The target was a bacterial SUI1 domain-containing protein, or possibly one domain of it: MKSNSRQVYSTHAPPSAARVRVGRETKGRRGKGVTVVTGVPLRGDALKELGKKLKQTCGSGGTVKDGVIEIQGDHRDRVVQALAPYGWDVKRSGG

The starting binder was a 119-residue nanobody: QVQLVETGGGLVQPGGSLRLSCAASGFIFELHNMGWARQVPGKGLEWVSRIYVGGKAEYQDSVKGRFTISRDNAKSTVYLQMNSLKPEDTAVYYCAKEEATYGGVKVLWGQGTQVTVSS

The two are predicted to dock like this:
């Protein structure tokens, strides 16, 4: 099995880490709105692939454009948890 | 296919320095934490250093202040600068690609490069 190759990640970010925010946008929308991820220091294919992974984790649709990942529904807590391994300063924003 | 190729190993005197490189291919490099582990003769595999996607570095206590991990996303390469080398650092050093999974991490290793620190 793979147990002897496991490593435990630190979940806290260093002071200089990119500030990634996970919020919710409801303007002009019915229901739970959209989870919005901003500040990710990735572009192009890397950002699109991260967006794909987050959509799969949340089981929801969404888009990636202009540096922002949007996921249908309110998945803020799940997205914060999914972003923990990357070493960014990930914070939930909004209410 | 995923490939990790380590270079830069060799024989060095105590107090010397080496720089290891790991050329990576077959995956989106900047989406993965990368690291180094080593196999000391007669012992199991031990973690040495990790560099996160966000650039944060972590080190085993015994190498802090002597080793520096870095990454170049444009070249898909991770480095380990090893200074003030000691005989205890003698090992086969492996580059590691890490992928977060449910409940933990999946790690893929390279072929390894031998580092020998001897008088």
């Amino acid at each position: 099995m793979k147990s002897n190759s496991r490593q435990v990640y630190s979940t806290h970010a260093p002071p200089s880490a990119a500030r990634v925010r996970v919020g919710r946008e409801t303007k002009g929308r019915r229901g739970k709105g959209v989870t919005v991820v901003t500040g990710v220091p990735l572009r192009g294919d890397a950002l699109k692939e991260l967006g794909k992974k987050l959509k799969q984790t949340c089981g929801s649709g969404g888009t990636v454009k202009d540096g922002v990942i949007e996921i249908q529904g309110d998945h803020r807590d799940r997205v914060v948890q999914a972003l923990a391994p990357y070493g960014w300063d990930v914070k939930r924003s909004g209410g | 296919q995923v490939q990790l190729v380590e270079t830069g190993g060799g024989l060095v005197q105590p107090g010397g320095s080496l720089r290891l490189s790991c050329a990576a291919s077959g995956f989106i490099f900047e989406l993965h934490n990368m690291g180094w582990a080593r196999q000391v003769p007669g012992k199991g595999l031990e973690w040495v250093s990790r560099i996160y996607v966000g650039g944060k570095a972590e080190y085993q206590d015994s190498v802090k202040g002597r080793f520096t991990i870095s990454r170049d996303n444009a070249k898909s390469t991770v480095y380990l600068q090893m200074n003030s080398l000691k005989p205890e650092d003698t090992a086969v050093y492996y580059c590691a690609k890490e992928e977060a999974t449910y409940g933990g991490v999946k790690v893929l290793w390279g072929q390894g490069t031998q580092v020998t620190v001897s008088s």

The site combined target helix residues, including D45, A46, E49, L50, K53, A82, P85 and Y86, with loop residues G87, W88 and the N-terminal stretch around Y9. Numbering runs sequentially along each chain, not by an antibody scheme. All structures and outcomes came from prediction, and nothing was measured. Each variant carried two binder swaps and was compared with the parent, the best design so far. The first parent could not be placed reliably on the target.

Variant 1 swapped N to F at position 33 in CDR1 and R to T at position 50 in CDR2, and ranked lower. Neither it nor the parent had a dependable pose, so contacts could not explain why.

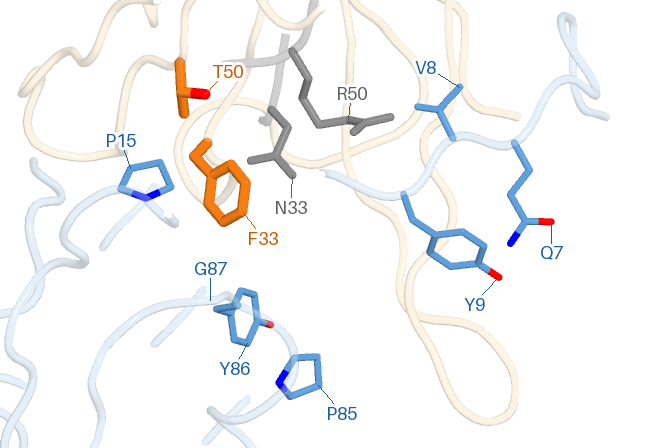
N to F at position 33 and R to T at position 50, with old side chains gray, new ones orange, and target residues including Y9, P85 and Y86 blue. Throughout, dashed lines are the polar contacts of just the one model drawn; the description keeps to bonds found in a majority of the models.

Variant 2 swapped G to S at position 54 and A to T at position 57, both in CDR2, for a large predicted gain. A defined pose emerged. Binder S54 made a backbone-to-backbone hydrogen bond with target Y86, bonded to the backbone of target G87, and nestled against G87 and W88, a snug setting plausibly suited to a small polar residue. Binder T57 only grazed target S10, T11 and H12. Neither swap was tested alone, and both entered the new parent.

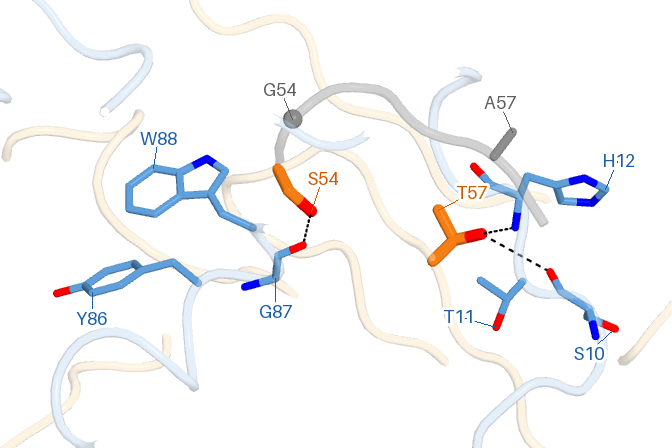
G to S at position 54 and A to T at position 57, with target S10 to H12 and Y86 to W88.

Variant 3, Y to L at both CDR2 positions 52 and 59, ranked about level and was not kept. Binder Y52 had rested against target P85, Y86 and G87, whereas the smaller leucine reached only Y86. Position 59 stayed peripheral. Binder S54 gained a hydrogen bond to the target Y86 backbone, perhaps offsetting a lost salt bridge between binder E99 and target K53.

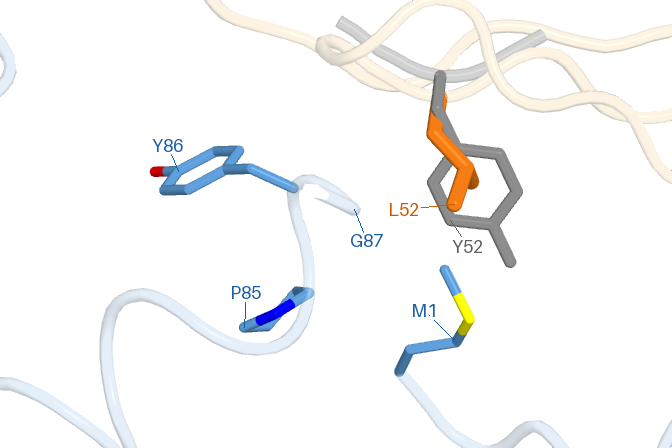
Y to L at position 52, with target P85, Y86 and G87.

With L to N at position 31 in CDR1 and Y to S at position 59, variant 4 sent computed binding sharply down. No reliable pose remained. Binder L31 had lain against target E49, L50 and Y86, a partly hydrophobic patch that probably suited asparagine poorly, although the second swap may have contributed.

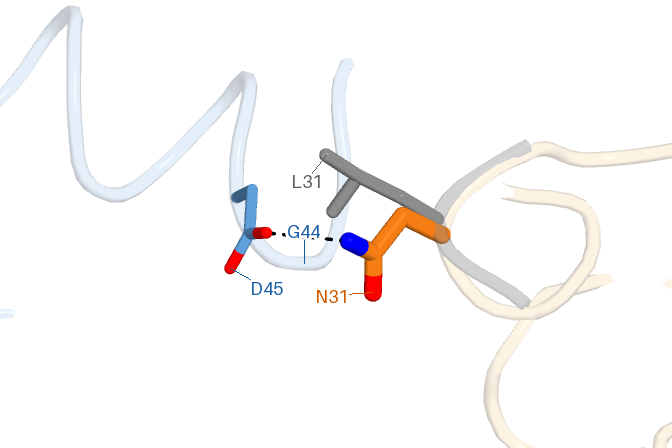
L to N at position 31, with target G44 and D45 and the parent overlaid on the new pose.

Variant 5 swapped S to N at position 54 and K to R at position 56, and ranked far lower. Its placement became uncertain. Binder K56 had merely brushed target T11 to P14, while S54 fitted closely against target G87 and W88, so crowding by asparagine was one possible cause.

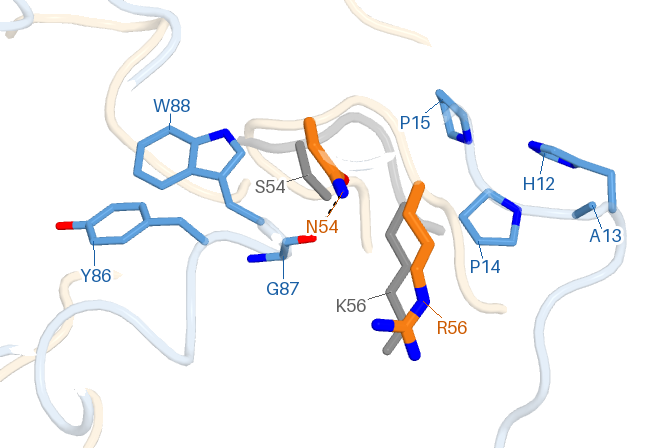
S to N at position 54 and K to R at position 56, with target H12 to P15 and Y86 to W88.

In variant 6, I to T at position 28 and H to Y at position 32, both in CDR1, left computed binding essentially unchanged. Binder I28 had covered target D45, A46 and E49; threonine kept A46 and hydrogen-bonded to E49. Binder Y32 bonded to target E49 and K53, where histidine had only skimmed K53. New polar bonds may simply have balanced lost packing, and the parent stayed.

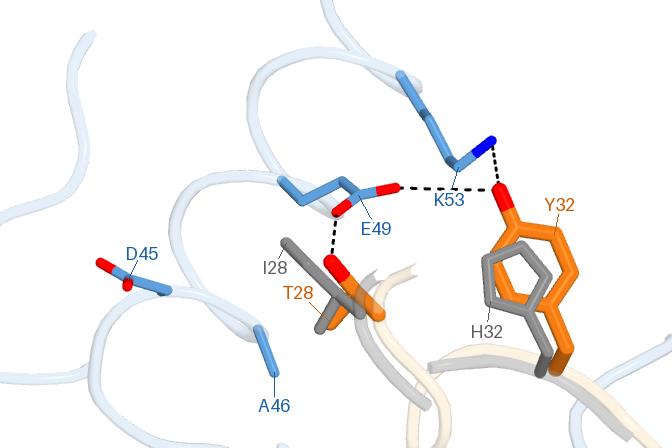
I to T at position 28 and H to Y at position 32, with target D45, A46, E49 and K53.

Variant 7, S to G at position 54 and Y to F at position 102 in CDR3, underperformed in silico. In a shifted pose, glycine kept the backbone bond to target Y86 but lost serine's contacts with G87 and W88. That seemed the likelier cause, since binder residue 102 made only glancing contacts before and after.

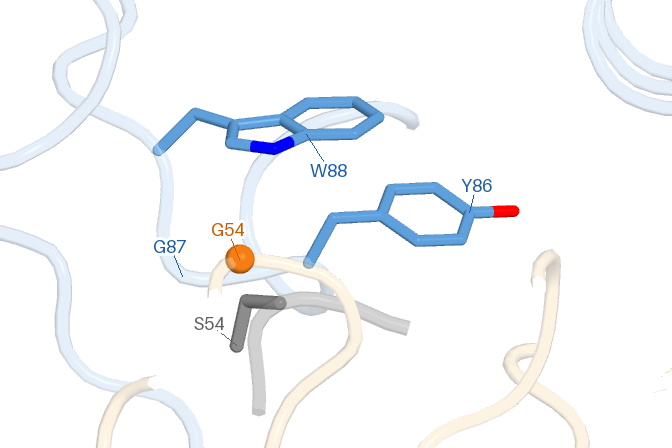
S to G at position 54, with target Y86, G87 and W88.

Variant 8 paired N to V at position 33 with Y to T at position 59, for a large predicted loss. It had no trustworthy pose. Binder N33 had hydrogen-bonded to the backbone of target P85, which a valine side chain cannot do, though the swaps' effects could not be separated.

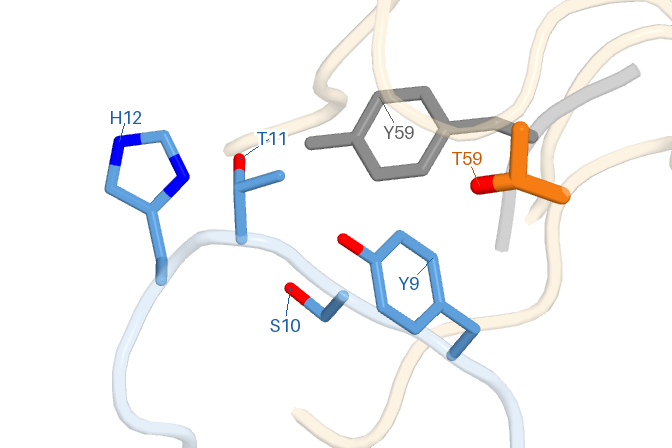
Y to T at position 59, with target Y9 to H12.

Variant 9 swapped Y to H at position 59 and Y to F at position 102, and roughly tied with the parent, which stayed. The pose moved and both positions lost their faint contacts, suggesting that neither tyrosine was an anchor.

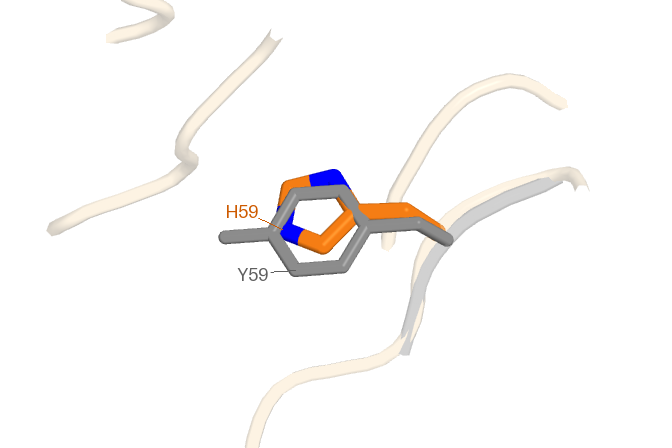
Y to H at position 59, with the parent overlaid on the new pose and no target residue near enough to draw.

Variant 10, N to Y at position 33 and S to Y at position 54, ranked far lower. It could not be positioned with confidence. Both original residues had bonded to the target backbone between P85 and G87, where aromatic rings probably lacked room.

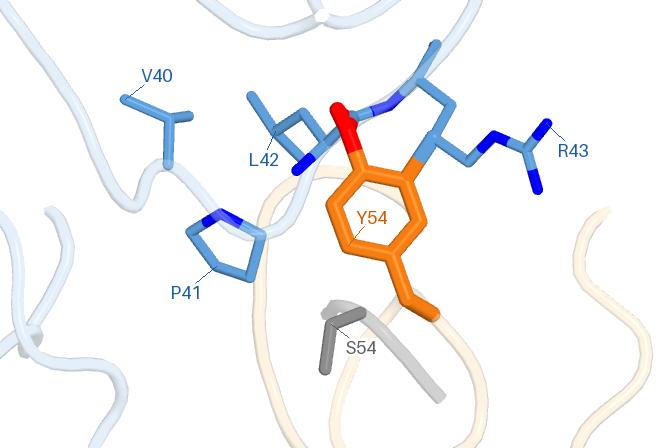
S to Y at position 54, with target V40 to R43 and the parent overlaid on the new pose.

After H to Q at position 32 and V to M at position 53, computed binding fell steeply in variant 11. The pose was no longer clear. Binder H32 had hardly engaged the target, but V53 had sat against target Y86 and W88, where the longer methionine may have fitted badly.

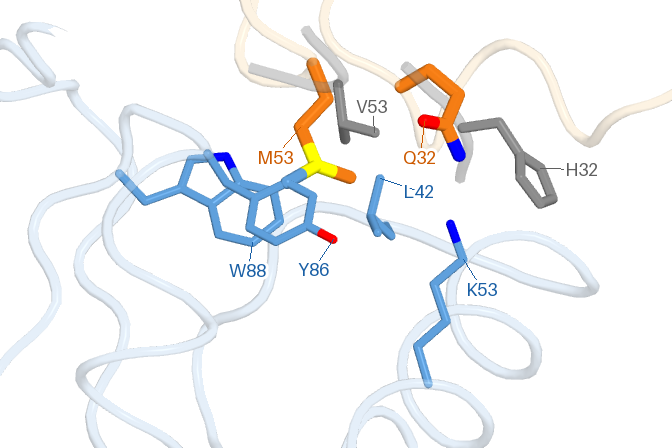
V to M at position 53 and H to Q at position 32, with target K53, Y86 and W88.

Variant 12 swapped N to D at position 33 and Y to F at position 59, and greatly underperformed in silico. No firm pose was found. Unlike asparagine, a charged aspartate side chain cannot donate a hydrogen bond to the carbonyl of target P85, a plausible but unisolated cause.

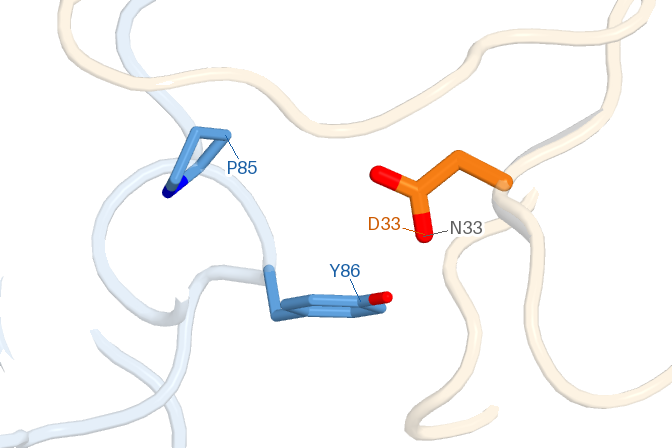
N to D at position 33, with target P85 and Y86 and the parent overlaid on the new pose.

Variant 13, I to H at position 28 and Y to T at position 59, brought a large predicted loss. Its placement was unreliable. Histidine may have disrupted packing against target D45, A46 and E49, but threonine at 59 had also accompanied the loss in variant 8.

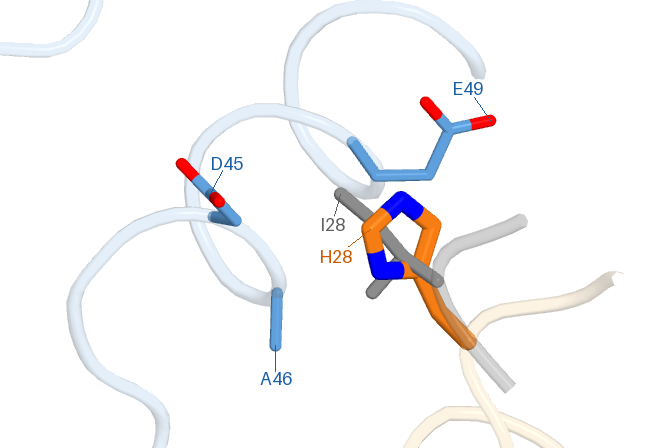
I to H at position 28, with target D45, A46 and E49.

Variant 14 combined N to S at position 33 with S to R at position 54 and ranked far below the parent. No settled pose emerged. Serine may have been too short to reach target P85, or arginine too large beside target G87.

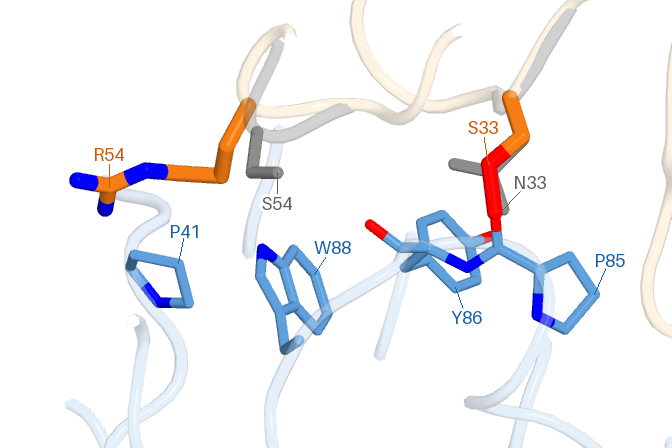
S to R at position 54 and N to S at position 33, with target P85, Y86 and W88 and the parent overlaid on the new pose.

In variant 15, S to D at position 54 and Y to F at position 102 drove computed binding far down. The pose became doubtful. Because phenylalanine at 102 had been tolerated in variant 9, suspicion fell on aspartate's negative charge near the backbone carbonyls of target Y86 and G87.

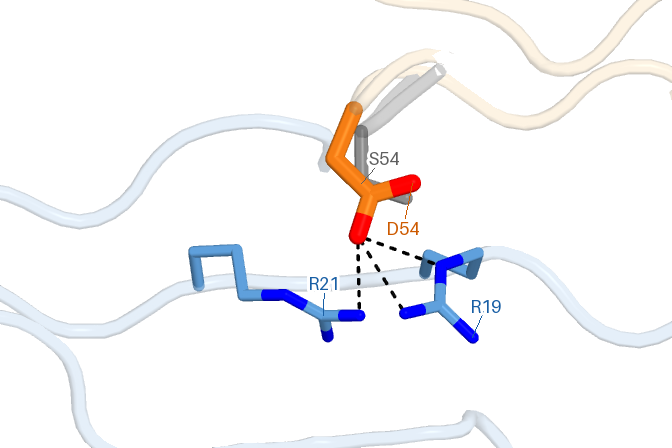
S to D at position 54, with target R19 and R21 and the parent overlaid on the new pose.

Variant 16 swapped I to R at position 28 and E to Y at position 30, for a heavy predicted loss. It lacked a credible pose. Both original CDR1 residues had leaned on target A46, and bulkier replacements may have held the loop away from that helix.

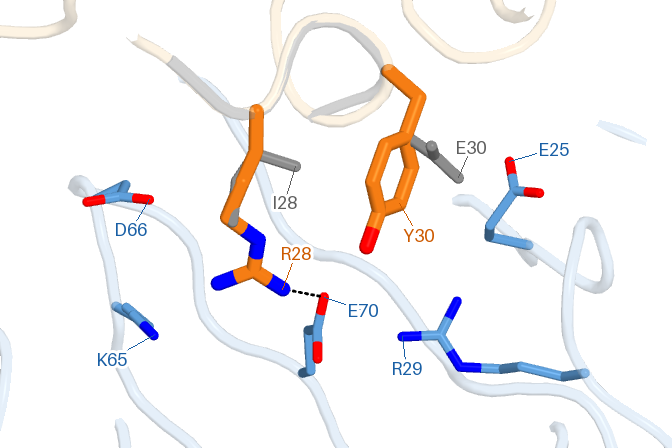
I to R at position 28 and E to Y at position 30, with target E25, R29, K65, D66 and E70 and the parent overlaid on the new pose.

Variant 17, K to R at position 56 and T to F at position 101 in CDR3, outperformed the parent in silico and replaced it. The pose shifted, but binder R56 only grazed target A13 and position 101 had no consistent contact before or after, leaving the gain unexplained. Tolerance of arginine here pointed toward position 54 as the problem in variant 5.

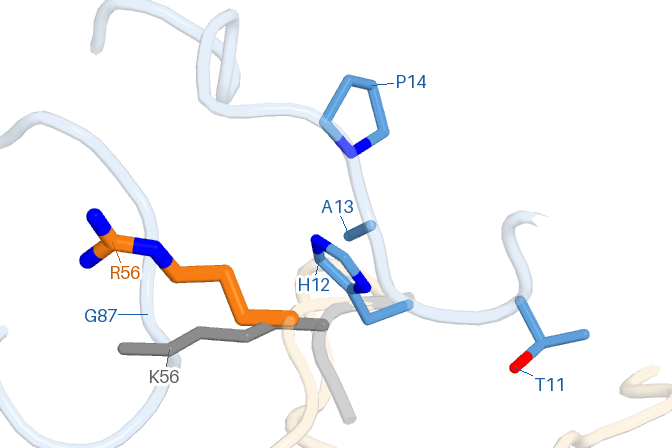
K to R at position 56, with target T11 to P14 and G87.

Variant 18 swapped I to S at position 28 and R to L at position 56, and ranked far lower. It could not be placed reliably. Serine probably offered too little surface to replace isoleucine against target D45, A46 and E49, although losing the charge at binder position 56 may also have mattered.

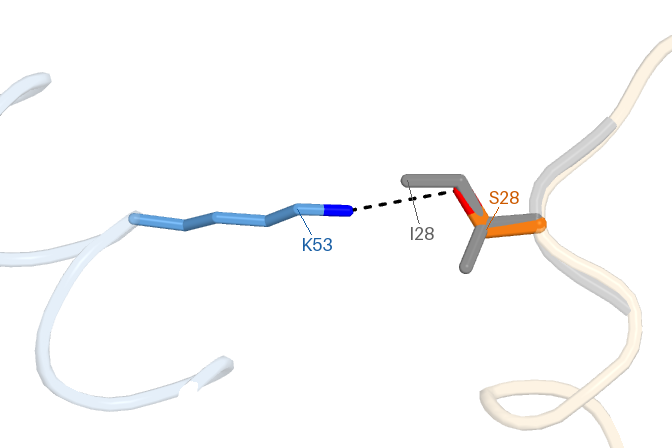
I to S at position 28, with target K53 and the parent overlaid on the new pose.

With H to Y at position 32 and Y to G at position 102, computed binding went up in variant 19, and both swaps were kept. Neither old residue had held a steady contact. In the shifted pose, binder Y32 brushed target K53 and G102 formed a backbone-to-backbone hydrogen bond with target A82. Binder F101 gained packing against target L50 and K53, as did binder A100 against target Y9. Glycine's flexibility may have let CDR3 settle closer, though its effect was not isolated.

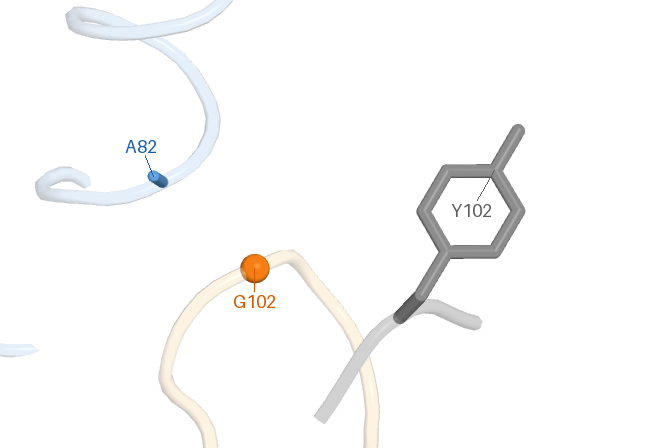
Y to G at position 102, with target A82.

Variant 19 was the best design overall, ranking far above the start with a moderately confident predicted interface. It carried the new residues Y32, S54, R56, T57, F101 and G102: QVQLVETGGGLVQPGGSLRLSCAASGFIFELYNMGWARQVPGKGLEWVSRIYVSGRTEYQDSVKGRFTISRDNAKSTVYLQMNSLKPEDTAVYYCAKEEAFGGGVKVLWGQGTQVTVSS

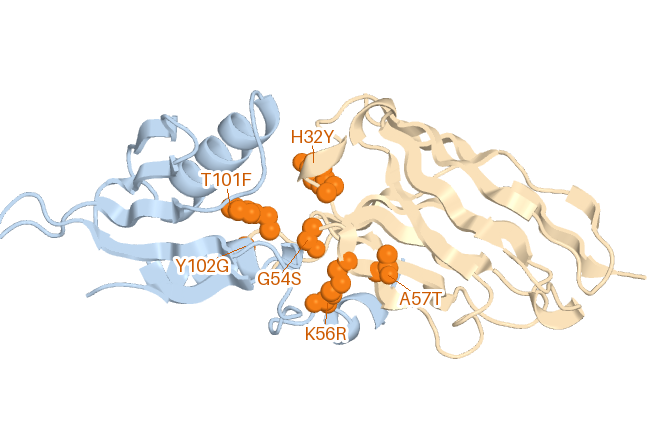
The whole final complex, with the target pale blue, the binder pale orange and side chains that differ from the start as orange spheres.

The predictions favored a binder that gripped target P85 to W88 with compact hydrogen-bonding residues, asparagine at binder position 33 and serine at 54, supported by packing from binder Y52 and V53. Against the target helix from D45 to T57, they favored branched hydrophobic residues at binder positions 28 and 31, although threonine was tolerated at 28 alongside Y32. Binder E99 supplied a negative partner for target K53. In CDR3, the favored combination was glycine at 102 beside an aromatic ring at 101, which lay against target L50, K53, L54, T57, A82 and Y86. Binder R50, Y52, E98, A100 and V105 gathered around target Y9.

The swaps to avoid, as far as paired changes could show, were any replacement of binder N33, bulk or charge at 54, a longer side chain at 53, a polar one at 31, and very small or bulky polar ones at 28.